# Shaping a minibinder interface for oligoribonuclease

The target is mitochondrial oligoribonuclease from Mus musculus.

Target sequence: VSEGSAAMAAGESMAQRMVWVDLEMTGLDIEKDQIIEMACLITDSDLNILAEGPNLIIKQPDELLDSMSDWCKEHHGKSGLTKAVKESTVTLQQAEYEFLSFVRQQTPPGLCPLAGNSVHADKKFLDKHMPQFMKHLHYRIIDVSTVKELCRRWYPEDYEFAPKKAASHRALDDISESIKELQFYRNNIFKKKTDEKKRKIIENGETEKPVS

Starting minibinder sequence: MLSKAEVIDRIIEKFERLAAANGPGEGVDKEDAMEIYQENKDYLSKDEASKLMSLLFKAMEGEVDAEEIRAALAQ

In silico complex, binder last:
């Protein structure tokens, strides 16, 4: 009788959680380049951070690091990432195991999507290099850039106030900025939740007052 | 078969189209840069492909525009 309305009032579930990632790579070539840093965290459906996962620097051969483009050599050199990669003892296989262990503790298998900004690019690398981690996730993604594109097209005035990214190269900071951006869109271009009191009036057969 | 100038034209045309699709001041994102690189790397020498990679990273940071990329690749 009231199943539809009660379902909207139901509390949070673990299936509604989001798995946020950000990667640093040796370059843009999916055929040759490798993951060198990865961070992950979990939010609930309201974008509250529930758990912070590993932030791992992944060992790669010196030959690969030496063959990076000039920009990557300079950028990762200045940040200290190249040195940290050379000194790391964490292999890609070990990193996948740790991230998989983390997400298994926080999310039910197969139900929670990967989330991030332009996360489709990160997904290409993860599908190739961490397939067991990706098998735990739902096949859909939550890409903040998609919501950004809709905001730009449908609400251009609101888009002008969206938070601008800091030029940060720390993976957890980048994830936090993406979450703040998505919160902006939720608060400014999505409908507010239906008033529970108004919903109860409708269920009781009253069609009082149009919503403005 | 494609001349260097023709490869550069392909790169710049794709870059401008993707940047325009993203809107004013947005430039290209990581997926755009990956696509430009993958479509064109096989027409380039190793040194030219590495140069393109660096230019695409600079472009993602807003440090270079299409005209600057063209000029750098033509060297």
């Amino acid at each position: 009788v009231s199943e539809g309305s009660a379902a909207m009032a139901a509390g949070e579930s673990m299936a509604q959680r989001m798995v946020w990632v950000d990667l640093e790579m040796t370059g843009l070539d999916i055929e040759k380049d490798q993951i060198i840093e990865m961070a992950c965290l979990i939010t609930d459906s309201d974008l509250n951070i529930l758990a912070e996962g590993p932030n791992l620097i992944i060992k790669q051969p010196d030959e690969l690091l030496d063959s990076m483009s000039d920009w990557c050599k300079e950028h990762h050199g200045k940040s200290g990432l190249t040195k940290a990669v050379k000194e790391s003892t964490v292999t890609l296989q070990q990193a996948e195991y740790e991230f998989l262990s983390f997400v298994r503790q926080q999310t039910p298998p197969g139900l929670c999507p990967l989330a991030g900004n332009s996360v489709h690019a990160d997904k290409k690398f993860l599908d190739k290099h961490m397939p067991q981690f990706m098998k735990h996730l739902h096949y859909r993604i939550i890409d903040v850039s998609t919501v950004k594109e809709l905001c730009r097209r449908w609400y251009p005035e609101d888009y002008e106030f969206a938070p601008k990214k800091a030029a940060s190269h720390r993976a957890l900071d980048d994830i936090s900025e993406s979450i703040k951006e998505l919160q902006f869109y939720r608060n400014n271009i999505f409908k507010k939740k239906t008033d529970e009191k108004k919903r109860k009036i409708i269920e009781n057969g009253e069609t009082e007052k149009p919503v403005s | 078969m494609l001349s260097k100038a023709e490869v550069i034209d392909r790169i710049i045309e794709k870059f401008e189209r993707l940047a325009a699709a993203n809107g004013p001041g947005e430039g290209v994102d990581k997926e755009d840069a990956m696509e430009i690189y993958q479509e064109n790397k096989d027409y380039l020498s190793k040194d030219e492909a590495s140069k393109l990679m660096s230019l695409l990273f600079k472009a993602m940071e807003g440090e270079v525009d299409a005209e600057e990329i063209r000029a750098a690749l033509a060297q």

All structures and effects on binding described here come from computational prediction, and none has been measured in a laboratory.

## Helix 2 and its neighbours

Once p.Gln38His is made in the binder, the predicted interaction with the target is severely undermined relative to the starting design, which serves as the first reference. Gln38, in helix 2, only grazes the target loop from Leu28 to Glu31, yet the histidine mutant cannot be placed on the target with confidence. Such faint contacts do not explain so large a loss. Gln38 stays.

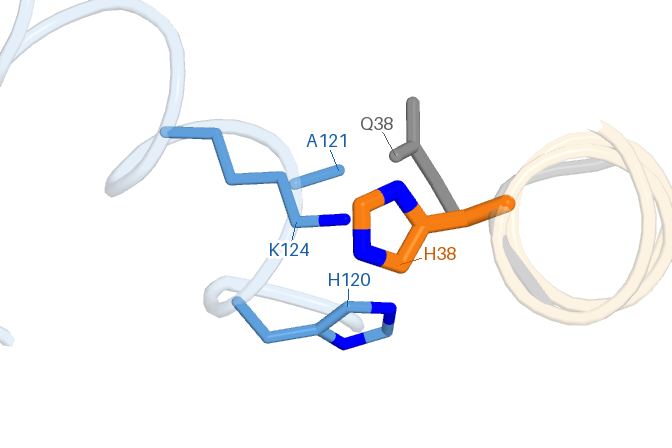
Close-up of p.Gln38His with the old binder laid onto the new pose, showing the old side chain in gray, the new one in orange, and target His120, Ala121 and Lys124 in blue. Each close-up shows one of several predicted models, with close polar atoms joined by dashes; the text counts only contacts that most of the models share.

The p.Met53His mutant shows greatly reduced predicted binding. Met53, in binder helix 3, rests against target Gly27, Leu28 and Ser69, whereas histidine yields no reliable model of the complex. A flexible, nonpolar chain probably follows this loop surface better than a rigid, polar ring. The reference is unchanged.

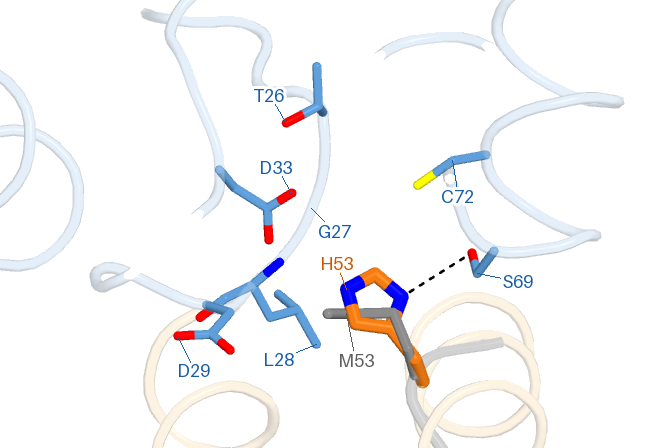
Close-up of p.Met53His with target Gly27, Leu28, Asp29, Asp33 and Ser69.

With p.Lys30Gly in place, modelled binding is far weaker than for the reference. Lys30, at the start of binder helix 2, touches target Ala121 and forms a salt bridge with target Asp122. With glycine, the binding mode becomes uncertain. Glycine removes the whole side chain and loosens the backbone, and either effect could be responsible. Lys30 is retained.

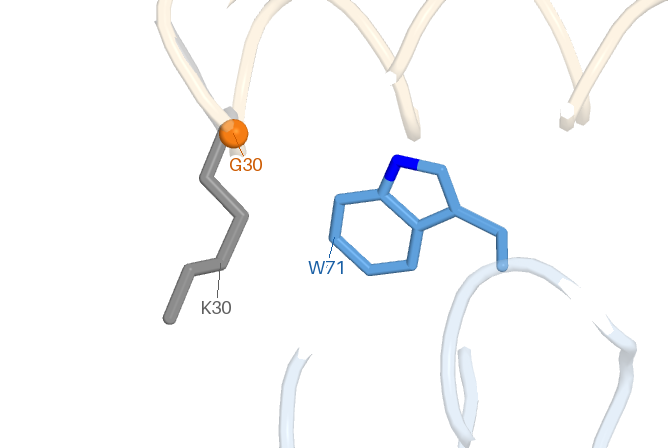
Close-up of p.Lys30Gly with target Trp71, the old binder overlaid on the new pose.

Once p.Lys30Val is made, the predicted interaction is preserved at about the level of the reference. Valine gives up the salt bridge but still touches target Ala121. Elsewhere, binder Met34 and Met53 reach target Lys124 and Asp29 respectively, while binder Lys58 leaves target Trp71. Taken with the glycine mutant, this suggests that having a side chain at position 30 matters more than its charge. The substitution is not carried forward.

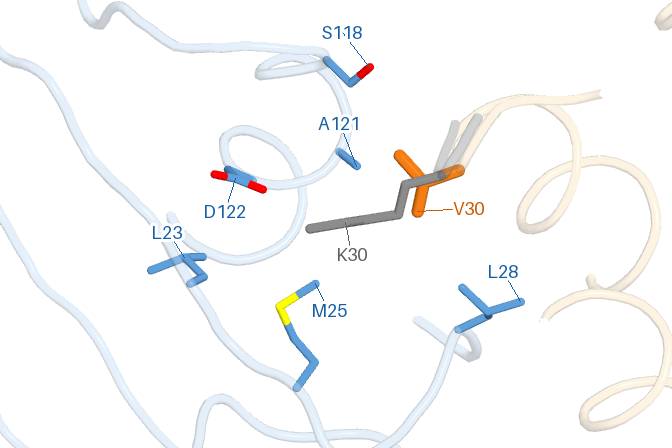
Close-up of p.Lys30Val with target Leu23, Met25, Ala121 and Asp122.

The p.Glu26Phe mutant shows sharply reduced computed binding. Glu26, in the binder loop before helix 2, forms a hydrogen bond with target Tyr159. Phenylalanine leaves the complex without a dependable arrangement, plausibly because its bulky ring cannot replace that polar link. Glu26 stays.

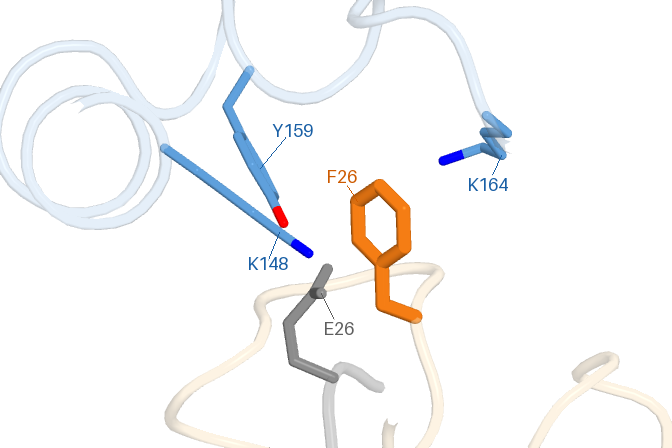
Close-up of p.Glu26Phe with target Lys148, Tyr159 and Lys164.

With p.Lys41Tyr in place, binding is expected to be much weaker than for the reference. Lys41, in binder helix 2, lies against target Asp29 and forms salt bridges with both it and target Glu31. The tyrosine mutant finds no convincing position on the target. This acidic loop appears to need a positive partner, which a neutral ring cannot supply, and lysine is kept.

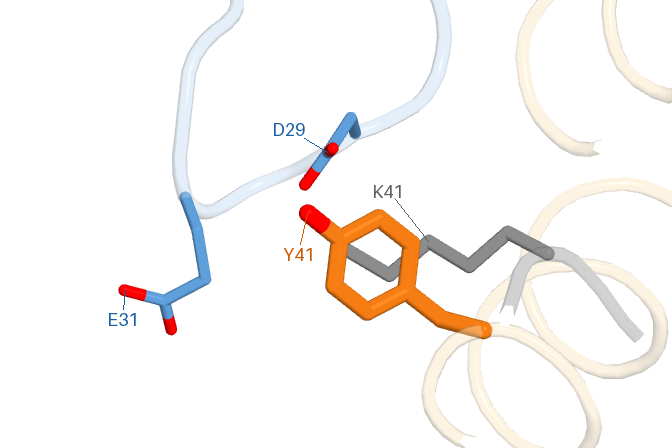
Close-up of p.Lys41Tyr with target Asp29 and Glu31.

## Helix 3 and the surface around target Trp71

Once p.Phe57Trp is made, the modelled interaction is undermined. In binder helix 3, either ring contacts target Gly27, Leu28, Trp71 and Cys72. The mutant even adds contacts elsewhere, including a hydrogen bond from binder Glu61 to target His169. The contacts therefore do not explain the loss, although the larger indole may fit less comfortably. Phe57 remains.

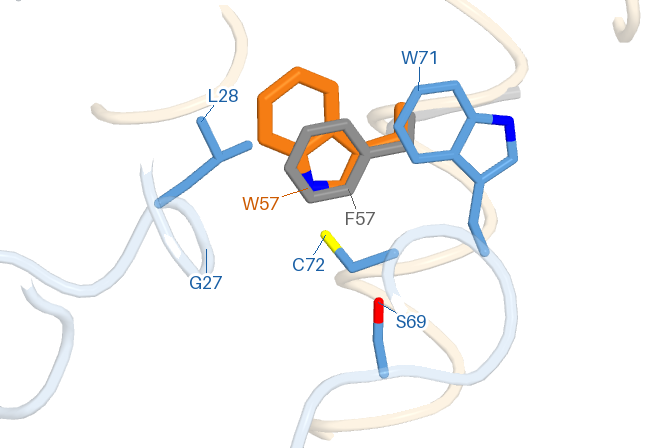
Close-up of p.Phe57Trp with target Gly27, Leu28, Trp71 and Cys72.

The p.Met53Arg mutant shows drastically reduced predicted binding. The fit of methionine against target Gly27, Leu28 and Ser69 gives way to a complex too uncertain to interpret. Arginine is flexible, so rigidity cannot be what it shares with histidine. Both are polar and end in broad, flat groups, which suggests a preference here for a slim, nonpolar chain. Met53 is retained.

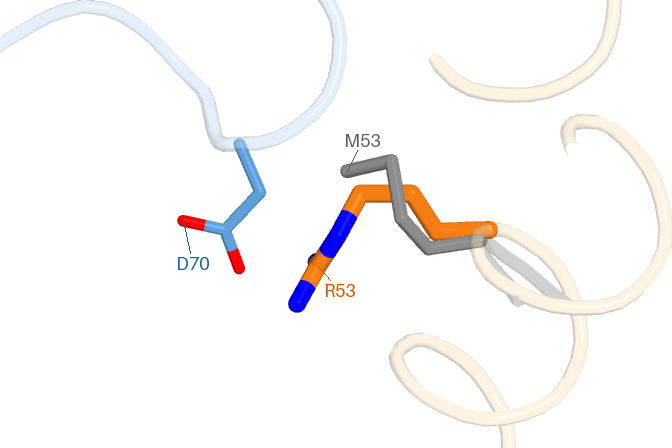
Close-up of p.Met53Arg with target Asp70, the old binder overlaid on the new pose.

With p.Ser54Asp in place, computed binding is slightly stronger than for the reference. Ser54, in binder helix 3, touches target Trp71 and forms hydrogen bonds with target Ser69 and the backbone of Asp70 and Trp71. Aspartate keeps these and also nestles against Ser69 and Asp70. A carboxylate suits the exposed amides at the start of a helix, though repulsion from target Asp70 and a lost contact between binder Met60 and target Leu28 may limit the gain. This mutant becomes the reference.

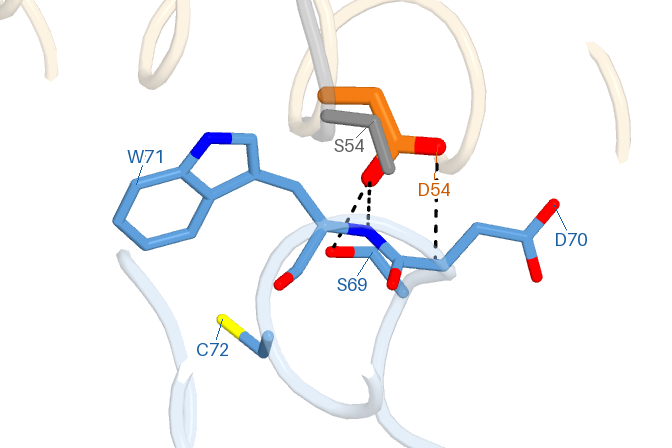
Close-up of p.Ser54Asp with target Ser69, Asp70, Trp71 and Cys72.

## The tip of helix 1 and the face of helix 2

Once p.Asn22Asp is made, the predicted interaction is slightly undermined. Asn22, at the end of binder helix 1, forms a backbone hydrogen bond with target Arg152. Aspartate bonds instead to target Tyr159 and brings its negative charge near target Glu149. Among other shifts, binder Ala20 takes up Arg152, while binder Glu26 loses its links to target Lys148 and Tyr159. Repulsion and these lost links may account for the small decline. Asn22 stays.

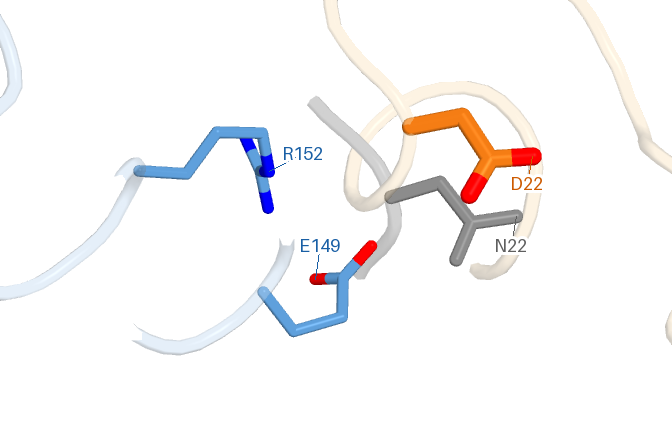
Close-up of p.Asn22Asp with target Glu149 and Arg152.

The p.Glu31Thr mutant shows improved predicted binding. Glu31, early in binder helix 2, contacts target Ser118, His120 and Ala121 but sits close to the like charge of target Asp143. Threonine stays against His120, keeps a hydrogen bond to the Ala121 backbone and forms new ones with Ser118. A small, neutral hydroxyl side chain probably satisfies this polar site without the repulsion. The new reference carries both Thr31 and Asp54.

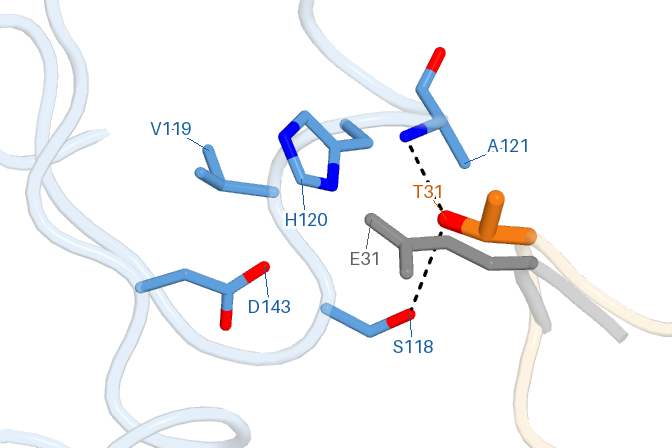
Close-up of p.Glu31Thr with target Ser118, His120, Ala121 and Asp143.

With p.Gln38Ala in place, modelled binding is about the same as for the reference. Binder Gln38 now touches target Ile30, whereas alanine makes no lasting contact. Binder Thr31 also loses a hydrogen bond to target Ser118, and binder Asp54 its packing against target Ser69, at little apparent cost. Glutamine seems to contribute little, but alanine offers no advantage and is not adopted.

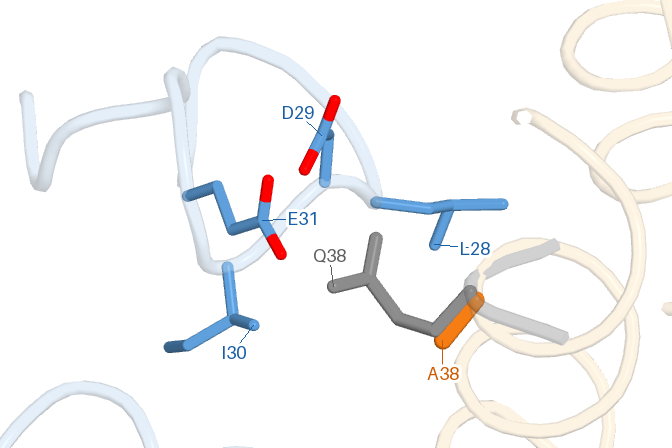
Close-up of p.Gln38Ala with target Leu28, Asp29, Ile30 and Glu31.

Once p.Gln38Met is made, the computed interaction is strengthened. Where glutamine meets only target Ile30, methionine lies along target Asp29, Ile30 and Glu31. A long, pliable, nonpolar chain seems to cover a surface that alanine cannot reach, glutamine uses poorly and the histidine ring may not fit. Met38 joins Thr31 and Asp54 in the reference.

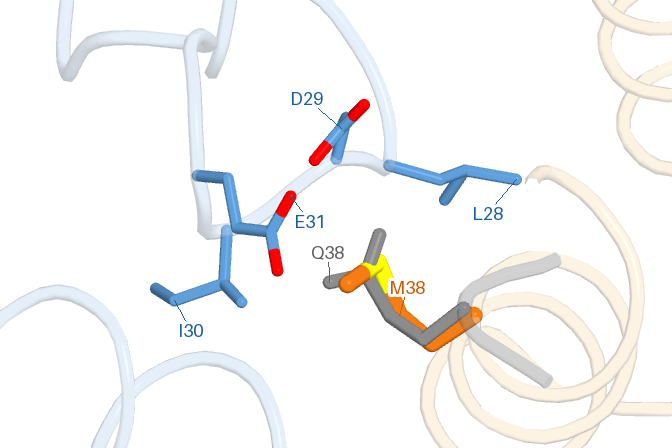
Close-up of p.Gln38Met with target Leu28, Asp29, Ile30 and Glu31.

The p.Met34Phe mutant shows essentially unchanged predicted binding. Met34, in binder helix 2, sits among target Ile30, Ala121, Lys124 and Phe125. Phenylalanine keeps these neighbours and adds target Leu28, while other contacts shift and binder Met53 loses touch with target Ser69. This largely nonpolar patch appears to accept either hydrophobic side chain. Met34 is kept.

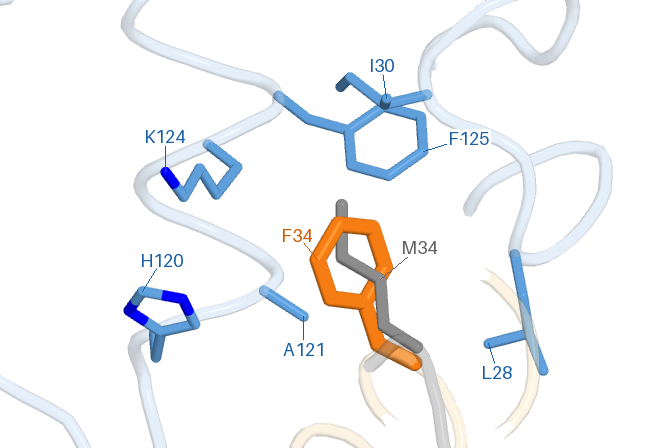
Close-up of p.Met34Phe with target Leu28, Ile30, Ala121, Lys124 and Phe125.

## Helix 1 and the contacts around target Leu28 and Asp29

With p.Phe57Tyr in place, binding is expected to be about the same as for the reference. Tyrosine meets target Gly27, Leu28, Trp71 and Cys72 just as phenylalanine does. New contacts elsewhere, including a salt bridge from binder Glu26 to target Lys164, bring no clear benefit. The site seems to tolerate an added hydroxyl better than the fused rings of tryptophan. Phe57 stays.

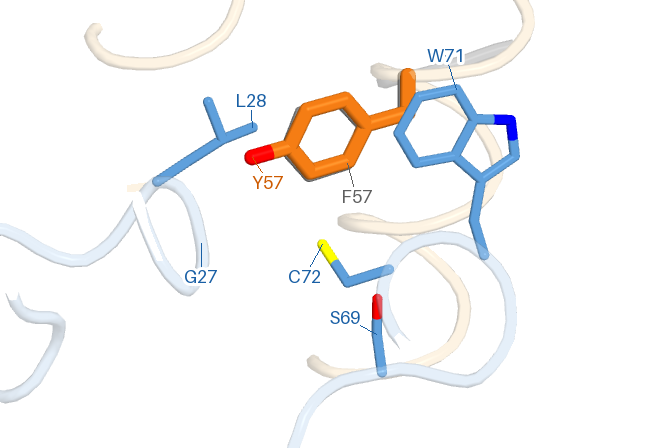
Close-up of p.Phe57Tyr with target Gly27, Leu28, Trp71 and Cys72.

Once p.Ile11Leu is made, the modelled interaction is preserved much as in the reference. Neither residue at this position in binder helix 1 makes a persistent contact with the target. A backbone hydrogen bond to target Arg152 merely passes from binder Asn22 to Ala20. The result is consistent with a conservative exchange away from the interface, and the reference stands.

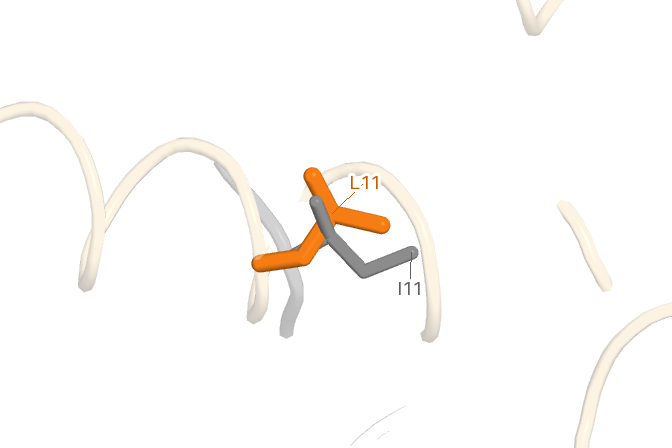
Close-up of the old and new side chains for p.Ile11Leu.

The p.Tyr37Arg mutant shows greatly reduced computed binding. Tyr37, in binder helix 2, leans on target Asp29, and with arginine no trustworthy complex emerges. Although a positive charge might seem suited to an aspartate neighbour, binder Lys41 already pairs with it. The aromatic ring probably supplies packing that arginine cannot reproduce. Tyr37 is retained.

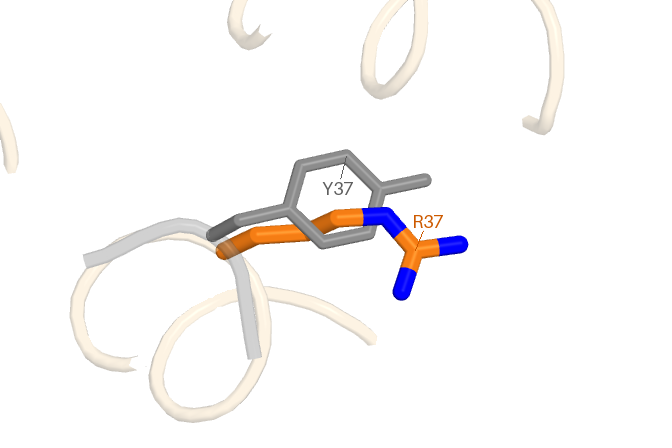
Close-up of p.Tyr37Arg, the old binder overlaid on the new pose.

With p.Lys41Tyr in place, this time alongside Thr31, Met38 and Asp54, predicted binding is far weaker than for the reference. Lysine still bridges target Asp29 and Glu31, and tyrosine again leaves the placement of the binder unresolved. The gains elsewhere apparently cannot make up for this charge pairing, so Lys41 stays.

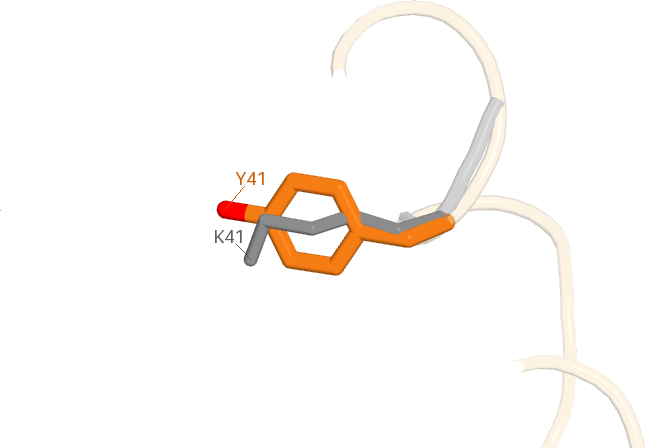
Close-up of p.Lys41Tyr, the old binder overlaid on the new pose.

Once p.Ala21Tyr is made, the predicted interaction remains about as in the reference. Ala21, in binder helix 1, forms a backbone hydrogen bond with target Arg152. Tyrosine keeps it and lays its ring against target Glu149, Arg152 and Arg153. Among other changes, binder Glu26 gains a salt bridge to target Lys164, while binder Lys30 leaves target Ala121. Covering more of this charged surface seems to add little, and the substitution is not kept.

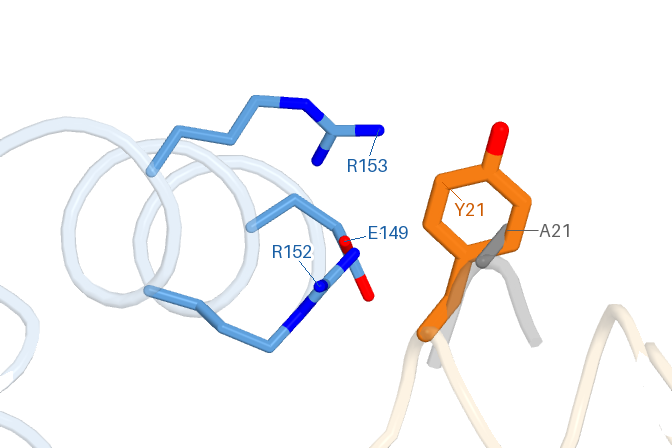
Close-up of p.Ala21Tyr with target Glu149, Arg152 and Arg153.

## The whole interface

The best design overall carries p.Glu31Thr, p.Gln38Met and p.Ser54Asp. It is predicted to bind far better than the starting design, and its interface is modelled with confidence.

Final sequence: MLSKAEVIDRIIEKFERLAAANGPGEGVDKTDAMEIYMENKDYLSKDEASKLMDLLFKAMEGEVDAEEIRAALAQ

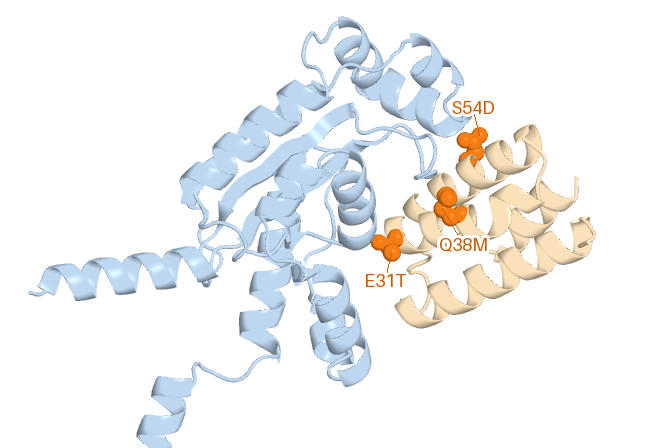
The whole final complex, with the target in pale blue, the binder in pale orange and the side chains that differ from the start as orange spheres.

The predictions favor a binder whose helices 2 and 3 hold the target loop from Gly27 to Glu31 and reach the neighbouring surfaces around target Ala121 and Trp71. On helix 2, they favor lysine at 41 opposite the acidic residues, tyrosine at 37, a flexible nonpolar methionine at 38, and methionine or phenylalanine at 34. Neutral threonine suits position 31, while position 30 accepts lysine or valine.

On helix 3, they favor methionine at 53 and phenylalanine or tyrosine at 57, with a slight preference for aspartate over serine at 54. In the binder loop, they favor keeping the polar Glu26.

The predictions argue against glycine at binder position 30, histidine at 38, histidine or arginine at 53, arginine at 37, phenylalanine at 26 and tyrosine at 41. Smaller predicted penalties accompany tryptophan at 57, glutamate at 31 near target Asp143 and, only slightly, aspartate at 22 near target Glu149.